Scientist: How does a binder satisfy a site that combines exposed aromatic rings, a glycine-rich turn offering backbone hydrogen bonds, and positively charged arginines? The target is the CheB-type methylesterase domain of protein-glutamate methylesterase/protein-glutamine glutaminase from Hydrogenovibrio crunogenus.

Its sequence is: SKPSHKVIALGASTGGTEAIKEVLMRLPSTTPAIVITQHIPASFSLPFAQRMNSVSEMEVTQAEDRQPILAGHVYIAPGDKHLLVERTSSGYICRLNDGPPVNRHKPSVDVMFRTVVQSVGKNAVGVLLTGMGADGAKGMKELQEIGVPTIVQDEKTCVVWGMPGEAVKLGAADYVLPLGSIPEKILALIKK

The starting 64-residue minibinder is: MTKKEVKEKLEKFENDKLFKDVKESDLEIEDEDEENGEVYVKYKKNGKTFYIILEGDSAEIFTD

Here is the predicted structure of the unmutated complex.
């Protein structure tokens, strides 16, 4: 596999494990790298990643510190650490941070999105799915402000219209879409 | 939520054989998000661990 030129950054919470499954099931193995923060306890993140791997054409793993970010791979934050994206001379790598909770969450979507703003820039796509609370909304706005395309799951298909709804209130969403339409939009956006 | 309440909730699901005769000693409540109404439960049966997320009257189950 090759270093990913583009990075899709995706956040979710309540209802997110099923929403993420629906998205990943519809993406081909040729999709650029995806980094995911799902609000989930530590002992659940590895089994979740393994389940997603079994239903996806992409290779889905729980992120490890300093792991290269490769096209066709999905990196899921461990349930007890923040997942960060760091730029190196040869591409992007995952970093894991054991800092305090942000927005009452560890992992936090905003933490991940902020590092995507800093490290990936315009080569990113931001996605925010169903979840309670507001984690990720500010990070989506920051992504949008630097020209990154941003997608949120629409109210009708969300389990909880919290995180995506807060992003909409901030004017942070370029696209507000039903869950079933999000994979196709992602694929359209990663093509020039 | 208590292990007794988790046992009762699991036994109501029509996924019949997995959740018959649930023993509280086989349950471990890993986390509970009262605001979201989510309860994270590990259930050990026949040498396997089932990772269960309870939301209201539904459950999502991960298994190896």
């Amino acid at each position: 596999s090759k270093p990913s030129h583009k990075v899709i950054a995706l956040g979710a919470s309540t209802g997110g494990t099923e929403a993420i499954k629906e998205v990943l099931m519809r993406l081909p193995s040729t999709t650029p790298a995806i980094v995911i923060t799902q609000h989930i306890p530590a002992s659940f993140s590895l089994p979740f990643a393994q389940r997603m791997n079994s239903v996806s054409e992409m290779e889905v793993t729980q992120a490890e510190d300093r792991q290269p970010i490769l096209a066709g791979h999905v990196y899921i934050a461990p349930g007890d650490k923040h997942l960060l994206v760091e730029r190196t001379s040869s591409g992007y790598i995952c970093r894991l941070n054991d800092g305090p909770p942000v927005n009452r969450h560890k992992p936090s979507v905003d933490v991940m999105f902020r590092t995507v703003v800093q490290s990936v820039g315009k080569n990113a796509v931001g996605v925010l799915l169903t979840g309670m609370g507001a984690d990720g909304a500010k990070g989506m706005k920051e992504l949008q402000e630097i020209g990154v395309p941003t997608i949120v799951q629409d109210e009708k298909t969300c389990v909880v219209w919290g995180m995506p709804g807060e992003a909409v209130k901030l004017g942070a969403a370029d696209y507000v879409l039903p869950l079933g339409s999000i994979p196709e939009k992602i694929l359209a956006l990663i093509k020039k | 939520m208590t292990k007794k309440e988790v046992k009762e909730k699991l036994e109501k699901f029509e996924n019949d054989k997995l959740f018959k005769d649930v023993k509280e000693s086989d349950l471990e409540i890993e986390d509970e998000d009262e605001e979201n109404g989510e309860v994270y439960v590990k259930y050990k049966k026949n040498g396997k661990t089932f990772y269960i997320i309870l939301e209201g009257d539904s459950a999502e189950i991960f298994t190896d």

Colleague: It needs both nonpolar packing and well-placed polar groups. The structures and binding outcomes here are computational predictions, not experimental measurements. Each mutant is built on and compared with the baseline, the best design so far.

Scientist: Do I52H and F62L make this a better binder?

Colleague: No, predicted binding is about the same, so the baseline stays. On strand 4, the smaller L62 keeps target F48 but trades target T17 and R51 for P47. On strand 3, either residue at 52 only grazes target F44.

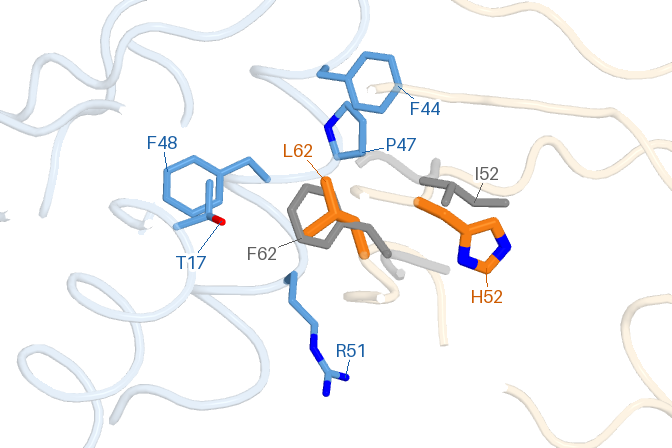
I52H and F62L, with old side chains gray, new ones orange, and target T17, F44, P47, F48 and R51 blue. Throughout, dashed lines are the polar contacts of just the one model drawn; a bond that most other predictions lack is treated as absent in the text.

Scientist: Tell me plainly whether E30K, S58I and T63S help or harm binding.

Colleague: They help greatly in the prediction, and become the baseline. On strand 4, I58 lies against target T14 and V159, where serine had no steady contact, plausibly burying more nonpolar surface. On strand 1, K30 still touches target F44 but exchanges a hydrogen bond to target S43 for packing. Loop residue S63 merely brushes target R51. The binder's E55 and E60 also gain hydrogen bonds, so no single replacement can take the credit.

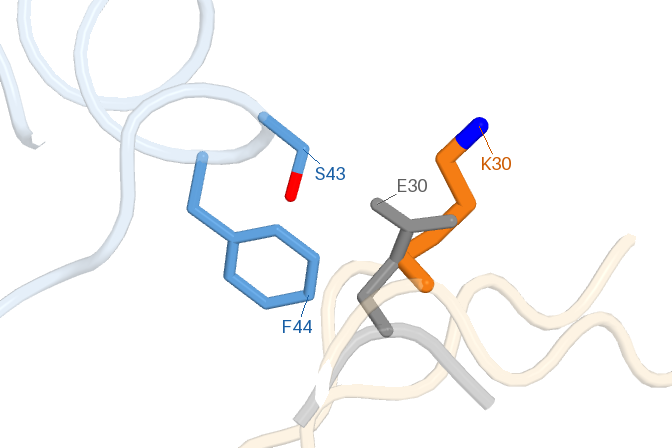
E30K beside target S43 and F44.

Scientist: Say whether K30M, D31K and E55T raise binding.

Colleague: They don't; they probably lower predicted binding, and are dropped. On strand 3, the shorter T55 touches target T14 but loses the hydrogen bond, and binder I58 loses its contact there too. M30 keeps target F44 but not S43, while K31 still meets target P41. A looser hold on target T14 may be the cost.

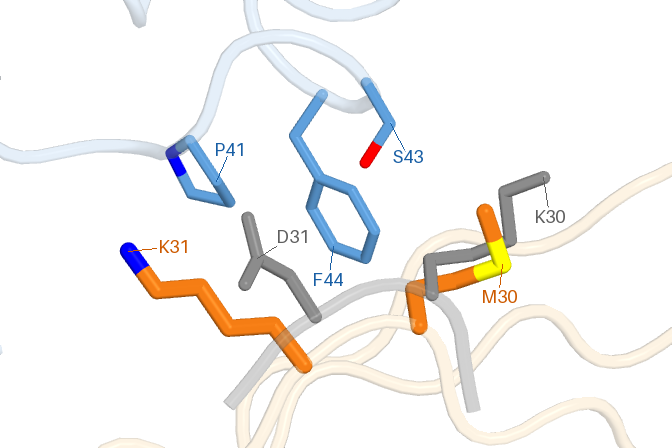
K30M and D31K with target P41, S43 and F44.

Scientist: Weaker or stronger: the binder with N36E, E55Q and D64P?

Colleague: Slightly stronger, as modelled, making this the baseline. Loop residue 36 goes from skimming target R104 and H105 to a salt bridge with that arginine. Q55 preserves the hydrogen bond to target T14 and adds packing against M132. Terminal P64 rests on target P47, whereas aspartate hardly reached target R51. Charge pairing and added packing could both contribute.

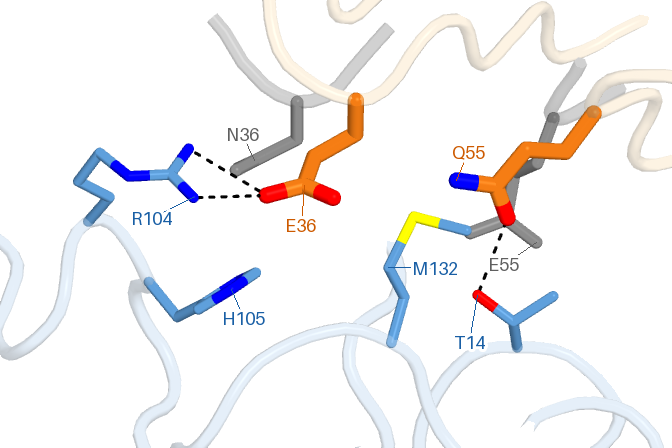
E55Q and N36E with target T14, R104, H105 and M132.

Scientist: Would you expect I53H and E60H to help this binder engage the target?

Colleague: No, they should hinder engagement severely, and are rejected. This mutant cannot be placed reliably, so only the old contacts offer clues. On strand 3, I53 lies against target F44. On strand 4, E60 hydrogen-bonds to the backbone of target G15, G16 and T17, where a helix begins. A carboxylate suits the exposed amides at such a spot, and histidine probably substitutes poorly at one or both positions.

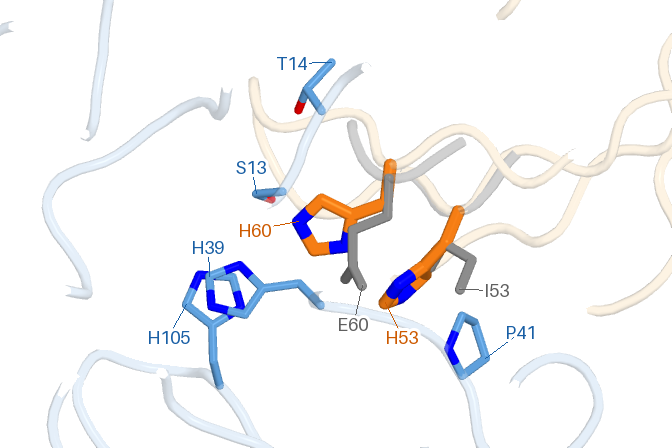
E60H and I53H, with the earlier binder superimposed, near target S13, T14, H39, P41 and H105.

Scientist: Do D31E and Q55L make a better binder?

Colleague: No, a worse one by prediction, so neither stays. E31 still meets target P41. L55 retains packing against target T14 and M132, but its side chain cannot hydrogen-bond. Binder E60 also loses its bond to target G16. Those losses may outweigh the new hydrogen bonds from binder E36 and E38.

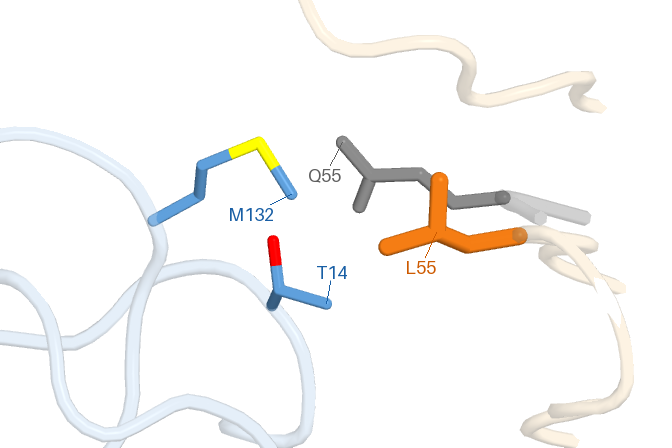
Q55L beside target T14 and M132.

Scientist: Tell me whether Y51T, S63Y and P64Y help or harm.

Colleague: They harm predicted binding badly, and are discarded. No trustworthy arrangement emerges. In the baseline, Y51 on strand 3 covers target F44 and P47, P64 shares that proline, and S63 grazes target R51. Threonine may be too small to replace the ring, or the new tyrosines may crowd the edge.

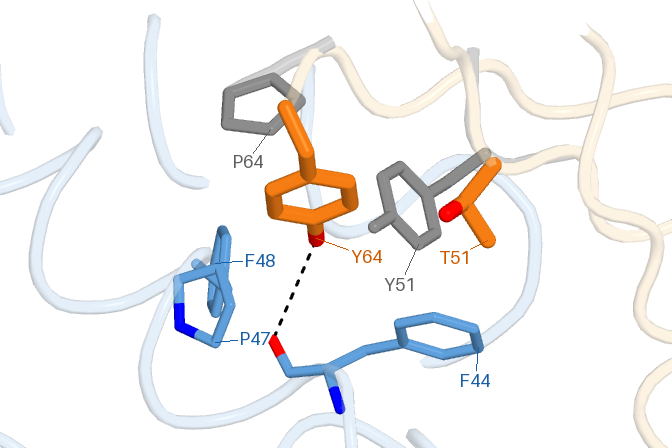
P64Y and Y51T, with the earlier binder superimposed, near target F44, P47 and F48.

Scientist: Say whether E11K and E38K raise binding.

Colleague: They do, in the prediction, and this becomes the baseline. On strand 2, E38 scarcely reached target T14, while K38 hydrogen-bonds to target S13. Binder E36 also gains packing against target M132. Position 11, on helix 1, has no steady contact either way. Lysine's long reach and donor group make 38 the likelier contributor, though the replacements aren't separated.

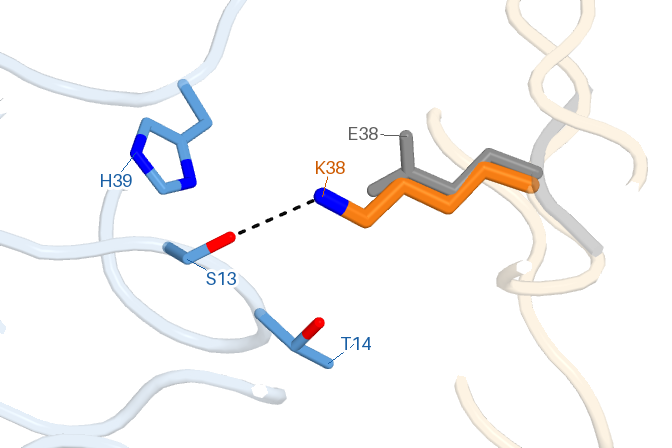
E38K with target S13, T14 and H39.

Scientist: Weaker or stronger with K9Q, F13M and I52V?

Colleague: Neither, as computed, and the baseline holds. Binder positions 9 and 13 sit on helix 1 without lasting target contact, and V52, like isoleucine, only brushes target F44.

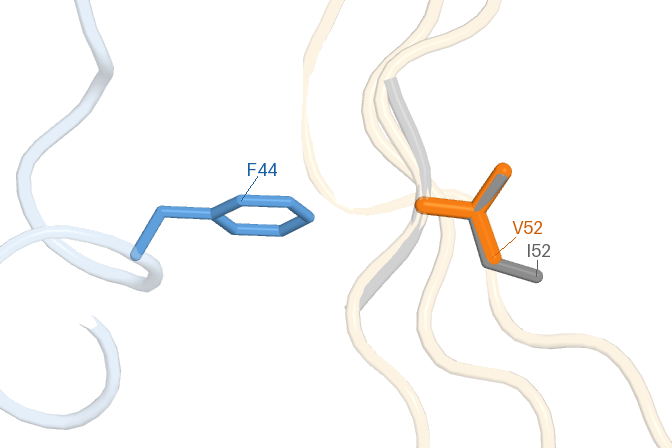
I52V beside target F44.

Scientist: Would you expect K42N with I52V to help engagement?

Colleague: No, predicted engagement seems unaffected, so they aren't kept. Position 42 on strand 2 and position 52 remain at the fringe of target F44. Binder E36 loses contact with target M132 at no evident cost.

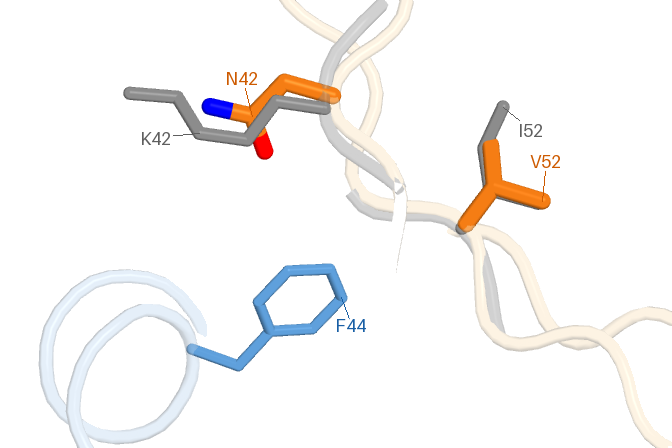
I52V and K42N beside target F44.

Scientist: Does combining K9Q, K42N and I52V make a better binder?

Colleague: No, it's predicted to be no different, and the baseline stays. None of these side chains gains or loses a contact, which fits their being peripheral.

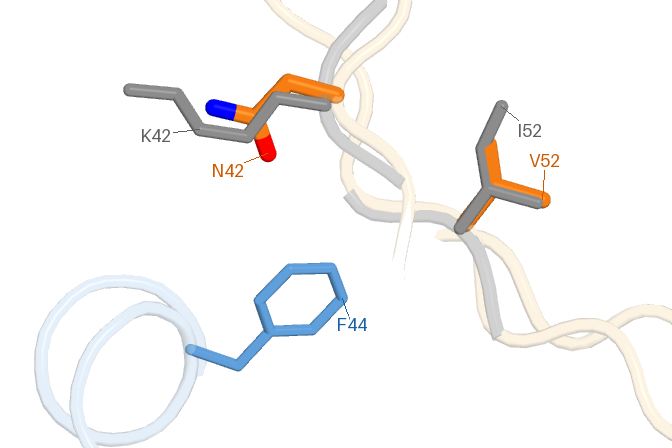
Target F44 with binder replacements I52V and K42N.

Scientist: Plainly, do K17P, E34K and D57K help or harm?

Colleague: Neither, really, in the prediction, so they are left behind. All three sit in loops with no steady target contact before or after, which may explain why even charge reversals are tolerated.

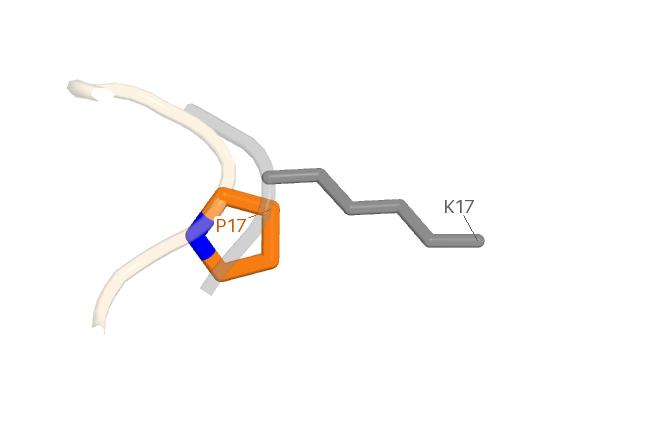
K17P, with no target residue close enough to draw.

Scientist: Say whether E35Y, I52V and P64M raise binding.

Colleague: They don't; they lower predicted binding, and are dropped. Loop residue Y35 touches and hydrogen-bonds to target R104, but glutamate's salt bridge is gone. M64 keeps target P47 and adds Q50, while V52 stays marginal. Losing the charge pair is a plausible cause, though M64 may share the blame.

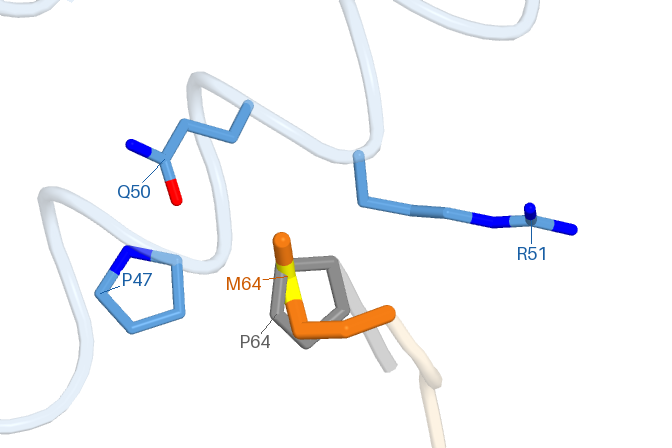
P64M with target P47, Q50 and R51.

Scientist: Weaker or stronger: the mutant with D31Y and Y40M?

Colleague: Far weaker, as modelled, so the baseline stands. The new contacts are too uncertain to read. Beforehand, D31 meets target P41, and Y40 on strand 2 spans target P41 and F44. Flexible methionine may not reproduce that broad ring surface, and tyrosine at 31 may be too bulky.

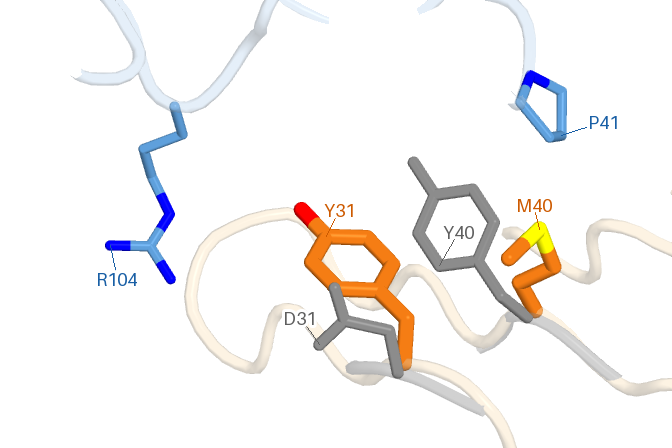
Y40M and D31Y, with the earlier binder superimposed, near target P41 and R104.

Scientist: Would you expect K30D and E36N to help engagement?

Colleague: No, predicted engagement is about level, and neither is kept. D30 retains target F44 and adds a hydrogen bond to S43. N36 gives up the salt bridge to target R104 and packing against M132, instead bonding to that arginine's backbone and touching target H105. These exchanges may offset each other.

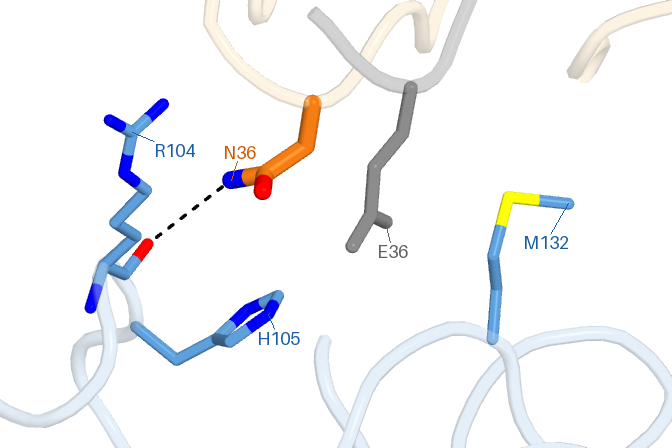
E36N with target R104, H105 and M132.

Scientist: Do E35G, V41F and Y51T make a better binder?

Colleague: No, a far worse one by prediction, and they are rejected. Its placement is unreliable. Glycine removes the carboxylate that paired with target R104, and threonine removes the ring over target F44 and P47. Binder V41, on strand 2, hardly contacts target F44, but phenylalanine there might disturb the fold. Y51T now features in two large setbacks, though never alone.

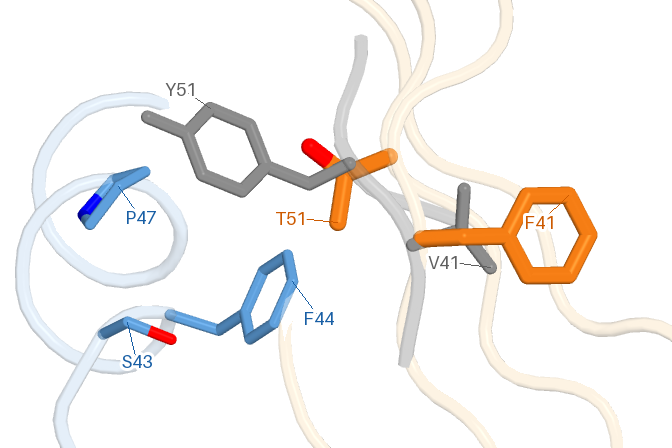
Y51T and V41F with target S43, F44 and P47.

Scientist: Which design comes out best overall?

Colleague: The one carrying E30K, S58I, T63S, N36E, E55Q, D64P, E11K and E38K. It is predicted to bind far better than the start, with a confidently modelled interface.

Its sequence is: MTKKEVKEKLKKFENDKLFKDVKESDLEIKDEDEEEGKVYVKYKKNGKTFYIILQGDIAEIFSP

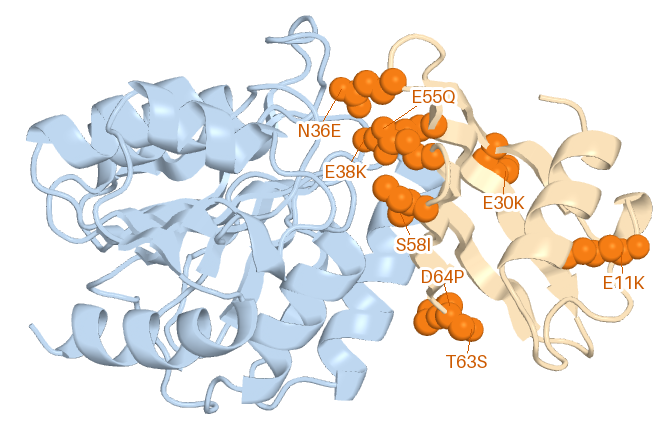
The whole final complex, with the target pale blue, the binder pale orange, and side chains that differ from the start as orange spheres.

Scientist: So what does this target want from a binder?

Colleague: The predictions favor an aromatic and nonpolar sheet face, with binder Y40, Y51, I53 and F62 gathered around target F44, and P64 against target P47. Nearby, they favor nonpolar I58 against target T14 and V159.

For the polar part, they favor a carboxylate at binder 60 facing the backbone of target G15 to T17, a long hydrogen-bonding side chain at 55 for target T14, and lysine at 38 for target S13. Acidic binder residues D33, E35 and E36 surround target R104, although 36 appears negotiable.

Because the replacements come in groups, these preferences are inferences. The predictions suggest little gain from varying binder 42, 52 or the loop positions away from the interface. They argue against removing the rings at 40 and 51, putting histidine at 53 and 60, or giving up the charge at 35 or the hydrogen bond at 55.